The binder covered a stretch of helices and loops on a bacterial DUF1931 family protein, a surface where leucines and prolines lay among glutamates and aspartates. All structures and binding effects described here were inferred by computation, not observed in experiments.

Target sequence: MSAVIGAKRLEELLRRVAGLNVDKNDIKRLTDLVGRKLNDLLVVGVRNASYNGRDIVMEPDLPITKGLQESLRQFRELEEEIELQPILDHLATYPPLERELSEDVVNMLPDLVGTLILVAARLMKTIDPDIVNPDTEMWERVEQAMDLTL

Starting minibinder, 75 residues: NRRHDRRVYRRARLVARIYLAAARRKGRRLSDADARAYIERQLARLAAKGASPEVREKLRRWLTRKFDRFIREQQ

The two are predicted to dock like this:
Amino acid sequence: MSAVIGAKRLEELLRRVAGLNVDKNDIKRLTDLVGRKLNDLLVVGVRNASYNGRDIVMEPDLPITKGLQESLRQFRELEEEIELQPILDHLATYPPLERELSEDVVNMLPDLVGTLILVAARLMKTIDPDIVNPDTEMWERVEQAMDLTL
Amino acid sequence: NRRHDRRVYRRARLVARIYLAAARRKGRRLSDADARAYIERQLARLAAKGASPEVREKLRRWLTRKFDRFIREQQ
Repeated sequence: MSAVIGAKRLEELLRRVAGLNVDKNDIKRLTDLVGRKLNDLLVVGVRNASYNGRDIVMEPDLPITKGLQESLRQFRELEEEIELQPILDHLATYPPLERELSEDVVNMLPDLVGTLILVAARLMKTIDPDIVNPDTEMWERVEQAMDLTL
Repeated sequence: NRRHDRRVYRRARLVARIYLAAARRKGRRLSDADARAYIERQLARLAAKGASPEVREKLRRWLTRKFDRFIREQQ
């Protein structure tokens, strides 16, 4: 299996769910954004676990908004397999978490990756319903929106 | 240094856990060859990040146990 299979699947996914035509630079930007936002959720999860006196991050500790929960449900209905390696490569660059993750949390993370991809794509279409080829300005707007809300 | 070794080690373990969780959730079967390829790739990444031989060998042992268990459980 080729190391580039994941990039083609992400390009196809984005075309199918949002009508976007993305290139390799867009995929890199997307995977970096998703890895960063996933790490952000985990960092907050660690803080919440600490607040509740737990040494292990449990699913309720993750700051999953109602909107993110709905997007997660929708992603699961797609039954898509996301090639995770580029996102995991980015995730590996962050400092270690101060708490371990429960198996239940670890098990949901692949779906959360796909969910964050879906959210990013839908934010683009919300900002510009006719977008097909995201440019640098669109990526900056999506990144800022996700940093503001997630 | 020791702090750097710990940092890259703990993150490598986390990403492997996520990788295996994804494989299990999708019913993907992994061969022994798949496991060896993954492990060597991760060890090469740690080496490129300057991780010591000691922590690289520690990760190899941990990943080997994790993947062996996964493969055993998929049968």

The binder's first helix made most of the initial contacts. Its Arg7, Arg10 and Arg11 lay against the target loop around Pro95 and Pro96, while its Leu14, Val15 and Ile18 met a nonpolar patch that included target Leu88, Leu101, Leu109 and Pro110. Binder Arg17, Arg25, Arg28 and Arg45 formed salt bridges with the surrounding acidic residues. Each new design was made from the best one so far, the incumbent, and compared with it. All edits were to the binder.

The first design carried Arg7Phe + Arg10Ser, and predicted affinity increased. Binder Arg7 had hydrogen-bonded to the backbone of target Thr93 and rested on Pro95 and Pro96. Phenylalanine gave up the hydrogen bond but lay along the loop from Thr93 to Pro96. Binder Ser10 still touched target Pro96, although it lacked the arginine's hydrogen bond to the Leu97 backbone and its salt bridge with Glu100. Those polar contacts were apparently dispensable, but the gain could not be assigned to either edit alone. Both were kept in the new incumbent.

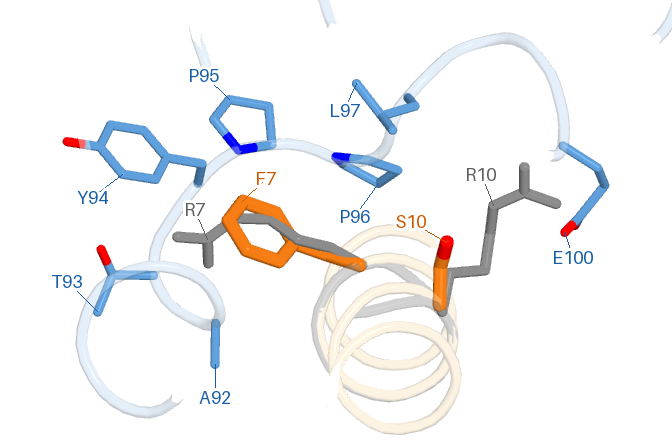
Arg7Phe + Arg10Ser beside target Thr93 to Leu97 and Glu100, with old side chains in gray, new ones in orange and target residues in blue. The close-ups each come from a single predicted structure, whose polar contacts are dashed; the text goes by what most predictions agree on, which may be fewer bonds.

With Leu14Phe + Ala22Ser, both on the first helix, predicted affinity decreased sharply. Binder Leu14 had touched target Leu101, and the phenylalanine also reached Leu42 and Leu91. Binder Ser22 kept the alanine's contact with target Pro110 and added Leu84, while binder Phe7 slipped off Thr93. Touching more residues did not amount to a better fit. The ring may have crowded the patch, or the serine hydroxyl may have been poorly suited to its nonpolar neighbors.

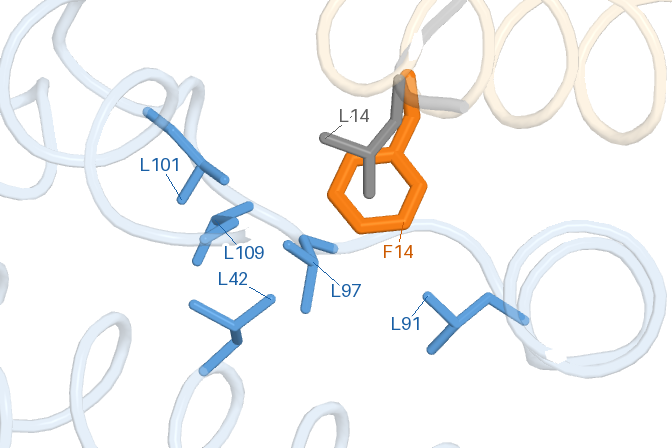
Leu14Phe among target Leu42, Leu91, Leu97, Leu101 and Leu109.

Val55Thr left predicted affinity essentially unchanged. This position on the binder's third helix had no lasting contact with the target as either residue, so swapping a methyl for a hydroxyl presumably had little to act on. The incumbent kept its valine.

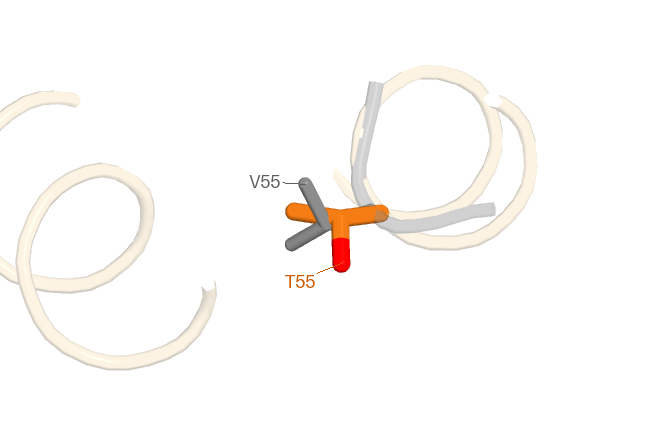
Val55Thr, with no target residue near enough to be drawn.

Next came Ala21Leu + Arg24Ala + Arg28Pro, which brought a large decrease in predicted affinity. In the incumbent, binder Ala21 sat against target Val106, Arg24 grazed Asn107, and Arg28, in the loop after the first helix, paired with Glu81. The variant could not be placed reliably on the target, so its contacts were unknown. Leucine might have been too bulky for a close approach that suited alanine, and proline might have distorted the loop, but neither idea was tested separately.

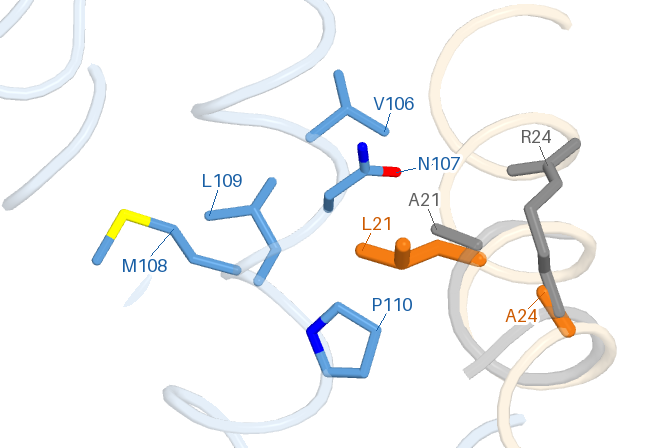
Ala21Leu + Arg24Ala, overlaid on the incumbent's pose, near target Val106 to Pro110.

Predicted affinity decreased with Ile18Val + Arg41Leu. Binder Val18 touched the same target residues as the isoleucine had: Leu88, Leu109 and Pro110. On the second helix, binder Arg41 had only brushed target Gln85, and leucine made no persistent contact. Being one carbon smaller, valine may have filled the nonpolar patch less completely, though losing a positive charge near an acidic surface could also have contributed.

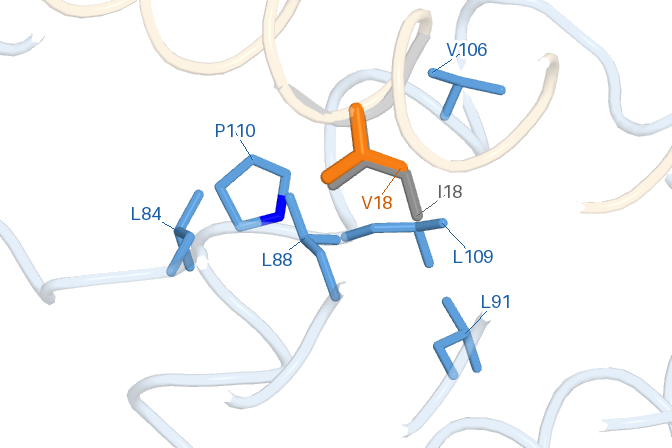
Ile18Val facing target Leu88, Leu109, Pro110 and their neighbors.

The combination Arg17His + Arg28Thr + Lys49Met decreased predicted affinity substantially. Binder Arg17 had formed salt bridges with target Glu100 and Glu103, hydrogen-bonded to the Leu101 backbone and leaned on Val106. Histidine, shorter and mostly uncharged at neutral pH, retained only a faint touch on Val106. Binder Thr28 lost the salt bridge with target Glu81, and Met49 grazed Ala92 much as the lysine had. The loss at position 17 looked the most serious, but all three edits removed positive charge.

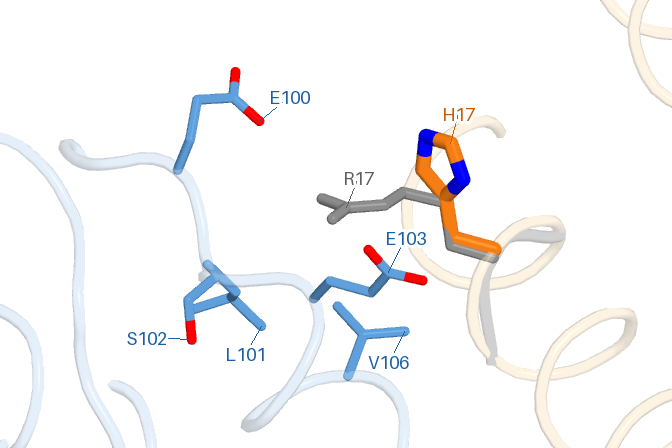
Arg17His next to target Glu100, Leu101, Glu103 and Val106.

For Arg17Tyr + Arg28His, the decrease in predicted affinity was also large, and no dependable binding arrangement emerged. Tyrosine offered bulk and a hydroxyl, but no charge to match target Glu100 and Glu103. Histidine was likewise an unlikely substitute for arginine opposite target Glu81. Because the same two binder arginines had again been replaced together, their contributions remained entangled.

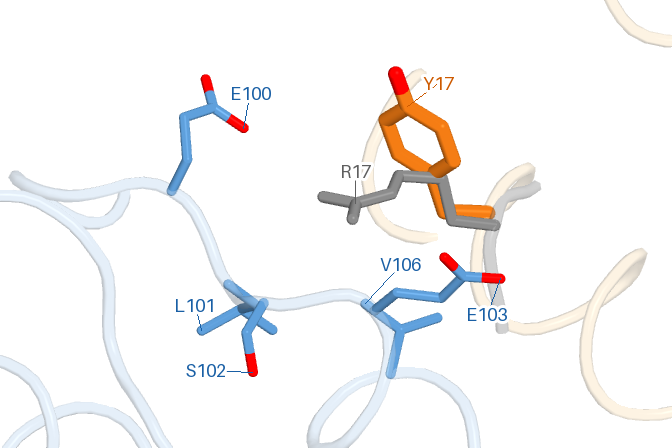
Arg17Tyr with target Glu100 to Glu103 and Val106.

Lys66Ile made no appreciable difference to predicted affinity. The lysine, on the binder's third helix, had been at the very edge of contact with target Glu103, and isoleucine had no steady partner. Merely being near an acidic residue did not seem to make a positive charge valuable. The edit was not carried forward.

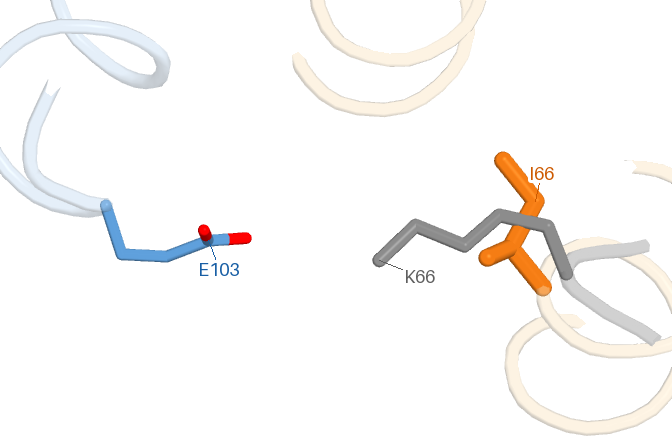
Lys66Ile and target Glu103.

Arg17Glu, made on its own, decreased predicted affinity. The salt bridges to target Glu100 and Glu103 disappeared along with the hydrogen bond to the Leu101 backbone, leaving only a marginal contact with Val106. This isolated the importance of binder position 17. Together with the histidine and tyrosine designs, it suggested that the site favored a long, positive side chain able to reach both glutamates and the backbone between them.

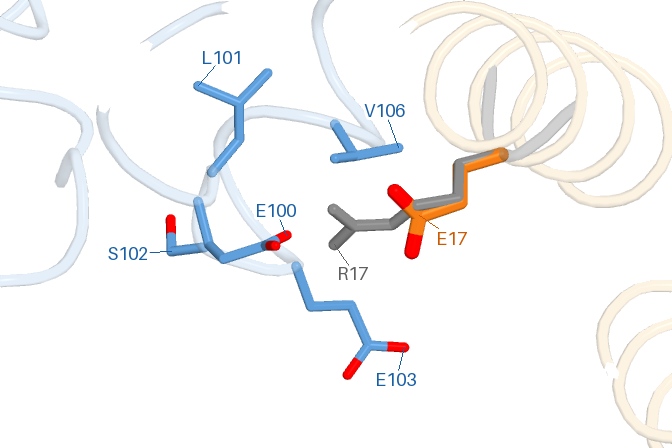
Arg17Glu near target Glu100, Leu101, Glu103 and Val106.

When Leu14Val + Ile18Leu was tried, predicted affinity decreased steeply. The shorter binder Val14 scarcely reached target Leu101. Binder Leu18 still met target Leu88, Leu109 and Pro110, although its branch point lay one carbon farther from the backbone than isoleucine's. Both edits preserved nonpolar character, so the result suggested that reach and shape mattered in this patch, without showing which position cost more.

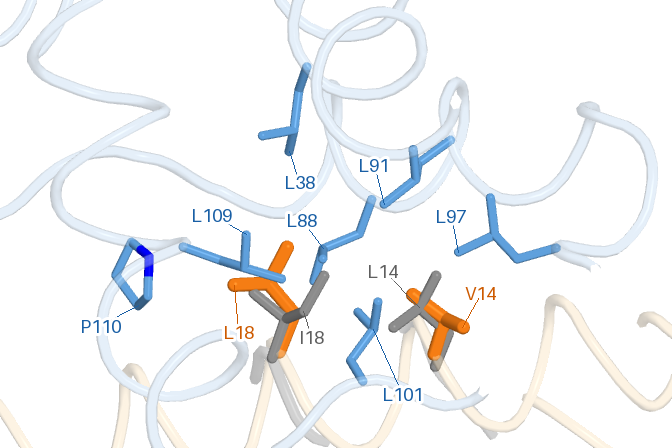
Leu14Val + Ile18Leu against target Leu88, Leu91, Leu101, Leu109 and Pro110.

Ile18Met + Ala21Leu produced a large decrease in predicted affinity, and the binder's position on the target became too uncertain to read contacts from. The edits put longer side chains on successive turns of the first helix, where the incumbent had fitted against target Leu88, Val106, Leu109 and Pro110. Both designs containing binder Leu21 had now lacked a reliable pose. That was consistent with crowding, although other edits accompanied it each time.

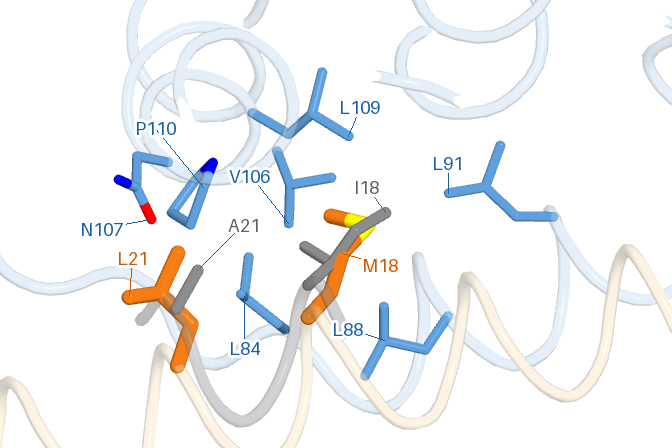
Ile18Met + Ala21Leu beside target Leu88, Val106, Asn107, Leu109 and Pro110.

Predicted affinity held about level with Arg28Lys. Lysine kept the positive charge in the binder's loop but did not maintain the salt bridge to target Glu81. That particular pairing therefore seemed to be worth little, and its loss alone was unlikely to explain the earlier large decreases. The incumbent retained Arg28.

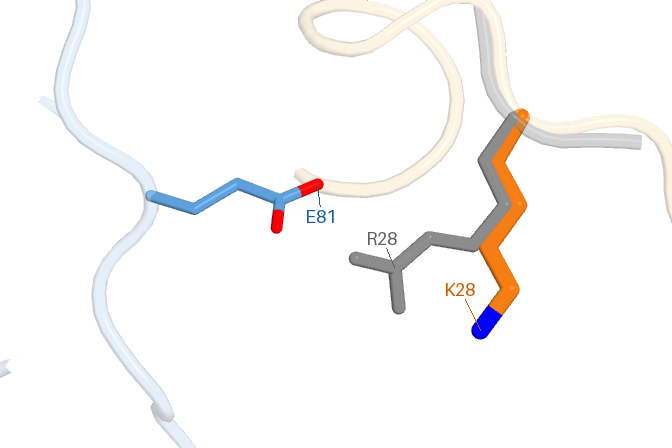
Arg28Lys and target Glu81.

The design with Ile18Leu + Arg24Ile + Gln42Glu showed a large decrease in predicted affinity. Binder Leu18 again kept the isoleucine's partners, Ile24 grazed target Asn107 as arginine had, and Glu42 lost the glutamine's slight contact with target Gln85. Elsewhere, binder Ala22 shifted from target Pro110 to Leu84, Phe7 left Thr93, and Arg28 let go of Glu81. New salt bridges from binder Lys26 to target Glu83 and from binder Lys66 to target Glu103 did not compensate. Leucine at position 18 may have changed how the helix sat, though the other edits also made the binder less positive toward an acidic surface.

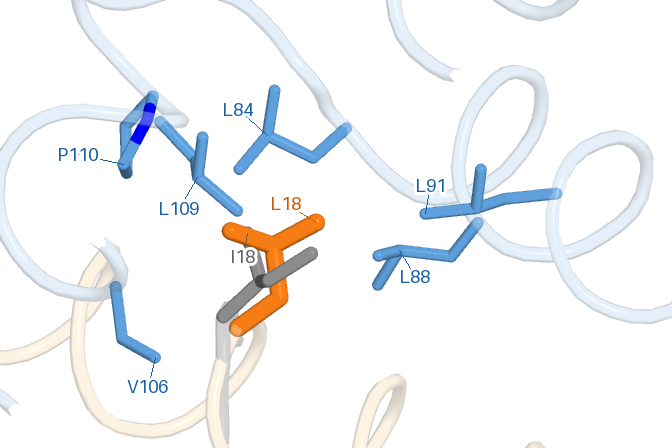
Ile18Leu with target Leu84, Leu88, Leu109 and Pro110.

With Ala12Val + Ala22Tyr + Lys49Arg, predicted affinity increased. Binder Ala22 had touched only target Pro110, whereas tyrosine lay against both Leu84 and Pro110 and hydrogen-bonded to the backbone of Ile82. Binder position 12 stayed out of steady contact, and Arg49 just skimmed target Ala92 and Thr93. Binder Ala21 also moved from target Val106 to Asn107, and Phe7 lost Thr93. Tyrosine was the likeliest source of the gain, since its ring could cover nonpolar surface while its hydroxyl reached a backbone partner, but it was never tested alone. All three edits entered the incumbent.

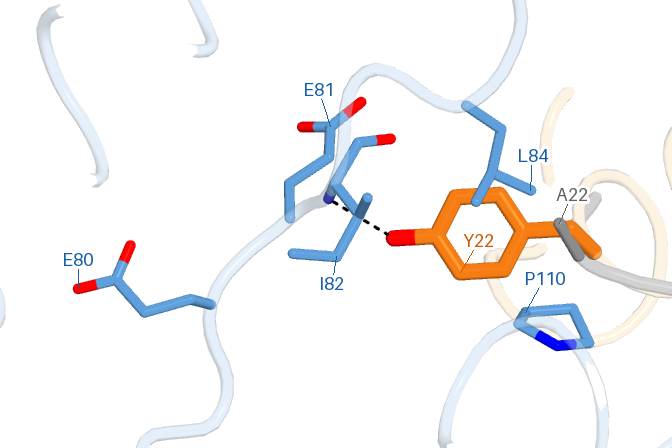
Ala22Tyr near target Glu80, Glu81, Ile82, Leu84 and Pro110.

Phe7Lys + Arg25Phe + Arg49Leu decreased predicted affinity. Binder Lys7 kept contact with target Pro95 and Pro96, added Tyr94, and restored the hydrogen bond to the Thr93 backbone. However, binder Phe25 lost the salt bridge with target Asp111, Leu49 lost the arginine's light contacts, and Ala21 came away from Asn107. Losing the Asp111 pairing was a plausible cause, though a positive residue at position 7 might itself have been unhelpful.

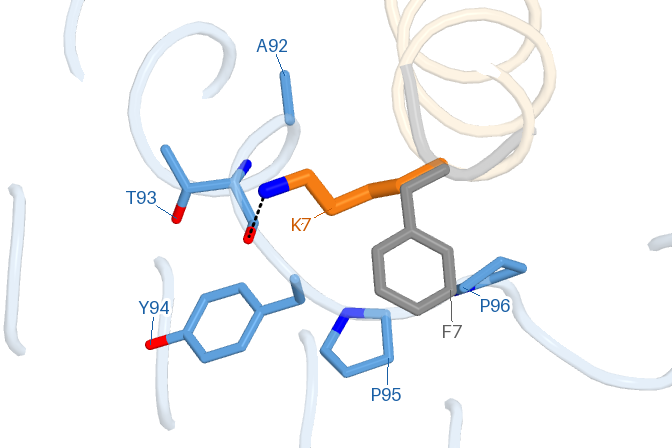
Phe7Lys along target Ala92 to Pro96.

The single edit Ile18Glu caused a large decrease in predicted affinity and left no trustworthy model of the complex. The binder's isoleucine had nestled among target Leu88, Leu109 and Pro110. A carboxylate in that spot would have had to shed water with no positive partner to compensate, which probably explained the result. It was the most direct evidence that this position needed a nonpolar residue.

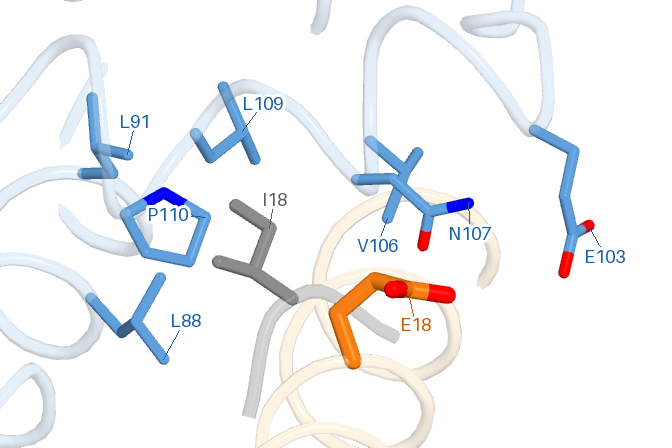
Ile18Glu among target Leu88, Leu91, Val106, Leu109 and Pro110.

Predicted affinity decreased greatly with Arg11His + Arg13Asn + Val15Ala. Binder Arg11 had hydrogen-bonded to target Asn39 and to the backbones of Leu91, Tyr94 and Pro95. Histidine still lay against Ala92, Pro95 and Pro96, but of those hydrogen bonds it kept only the one to Tyr94. Binder Asn13 lacked the salt bridge that Arg13 made with target Glu100 in the incumbent. Binder Ala15 held on to target Leu88 but lost Ala92, and Ala21 lost Asn107. Arginine's long reach and multiple donors seemed well suited to that loop's backbone, although the damage could have been shared among the edits.

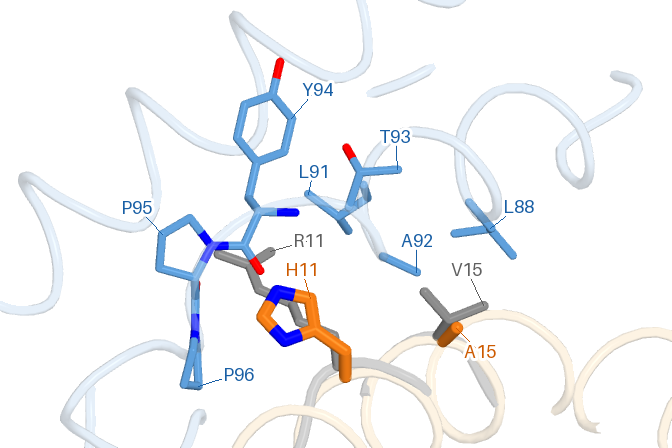
Arg11His + Val15Ala facing target Leu88 and Leu91 to Pro96.

Phe7Ala, by itself, increased predicted affinity. The binder's phenylalanine had rested on target Pro95 and Pro96, and alanine touched only Pro96, so the contacts did not explain the gain. Alanine's strong preference for helices might have helped, or removing the ring might have let neighboring residues settle. Either way, a large side chain appeared unnecessary here, and this design became the incumbent.

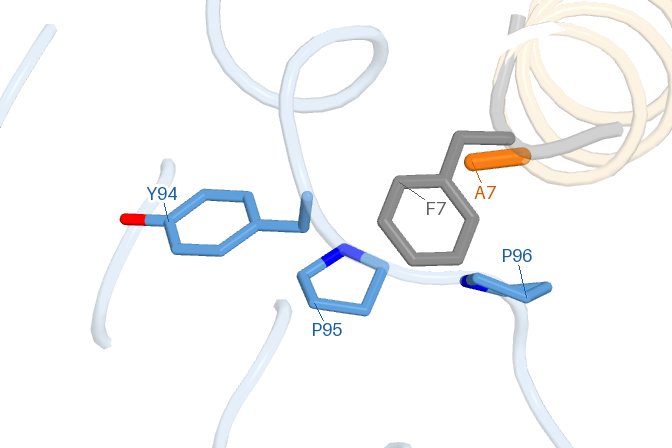
Phe7Ala beside target Tyr94, Pro95 and Pro96.

Val15Met + Tyr38Leu + Arg41Asn led to a decrease in predicted affinity. In the incumbent, binder Val15 touched target Leu88, Leu91 and Ala92, and methionine lost Leu91 despite its greater length. On the second helix, binder Leu38 met target Val4 where tyrosine had grazed Gln85, and Asn41 lacked the salt bridge that Arg41 had by then formed with target Asp89. Binder Arg11 also stopped packing against target Pro95 and Leu97, and Arg45 against Asp89. A poorer fit at position 15 and a weaker hold on Asp89 were both reasonable explanations.

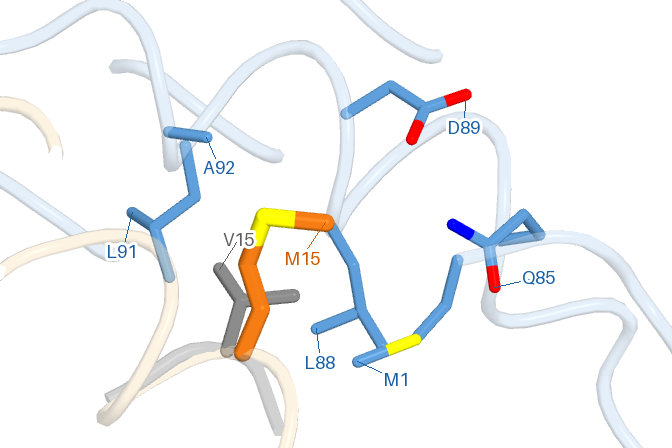
Val15Met near target Gln85, Leu88, Asp89, Leu91 and Ala92.

The best design overall was therefore the one produced by Phe7Ala, which differed from the start by Arg7Ala + Arg10Ser + Ala12Val + Ala22Tyr + Lys49Arg. Its predicted affinity was far higher than that of the starting binder, and its interface was modelled with confidence.

Final sequence: NRRHDRAVYSRVRLVARIYLAYARRKGRRLSDADARAYIERQLARLAARGASPEVREKLRRWLTRKFDRFIREQQ

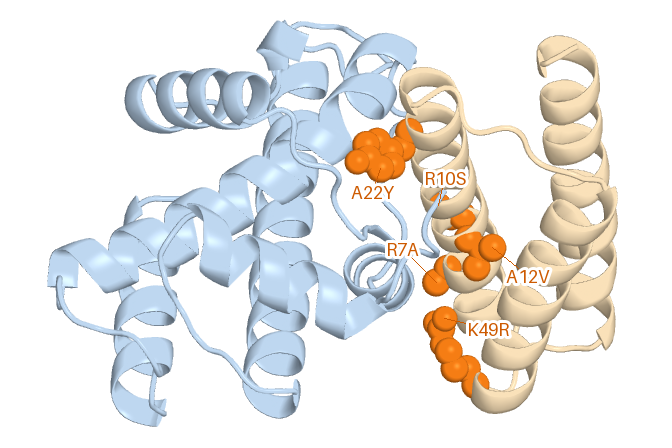
The final complex, with the target in pale blue, the binder in pale orange and the side chains that differ from the start as orange spheres.

Taken together, the predictions favored a binder helix with closely fitted nonpolar side chains: Leu14 against target Leu101, Val15 against Leu88, Leu91 and Ala92, and above all Ile18 against Leu88, Leu109 and Pro110. They favored small residues at binder positions 7 and 10 beside target Pro96, alanine at 21, and probably tyrosine at 22 to reach target Leu84 and the Ile82 backbone. Among the polar contacts, the evidence was clearest for binder Arg17 between target Glu100 and Glu103. It was less direct for binder Arg11 at target Asn39 and the loop backbone, Arg13 at Glu100, Arg25 at Asp111 and Arg41 at Asp89, a residue also held by the unedited Arg45. The salt bridge from binder position 28 seemed optional, and positions 55 and 66 tolerated the edits tried. The predictions argued against acidic residues at binder positions 17 and 18 and, more tentatively, against added bulk at 21 or reshaping 14, 15 and 18, even with other nonpolar residues.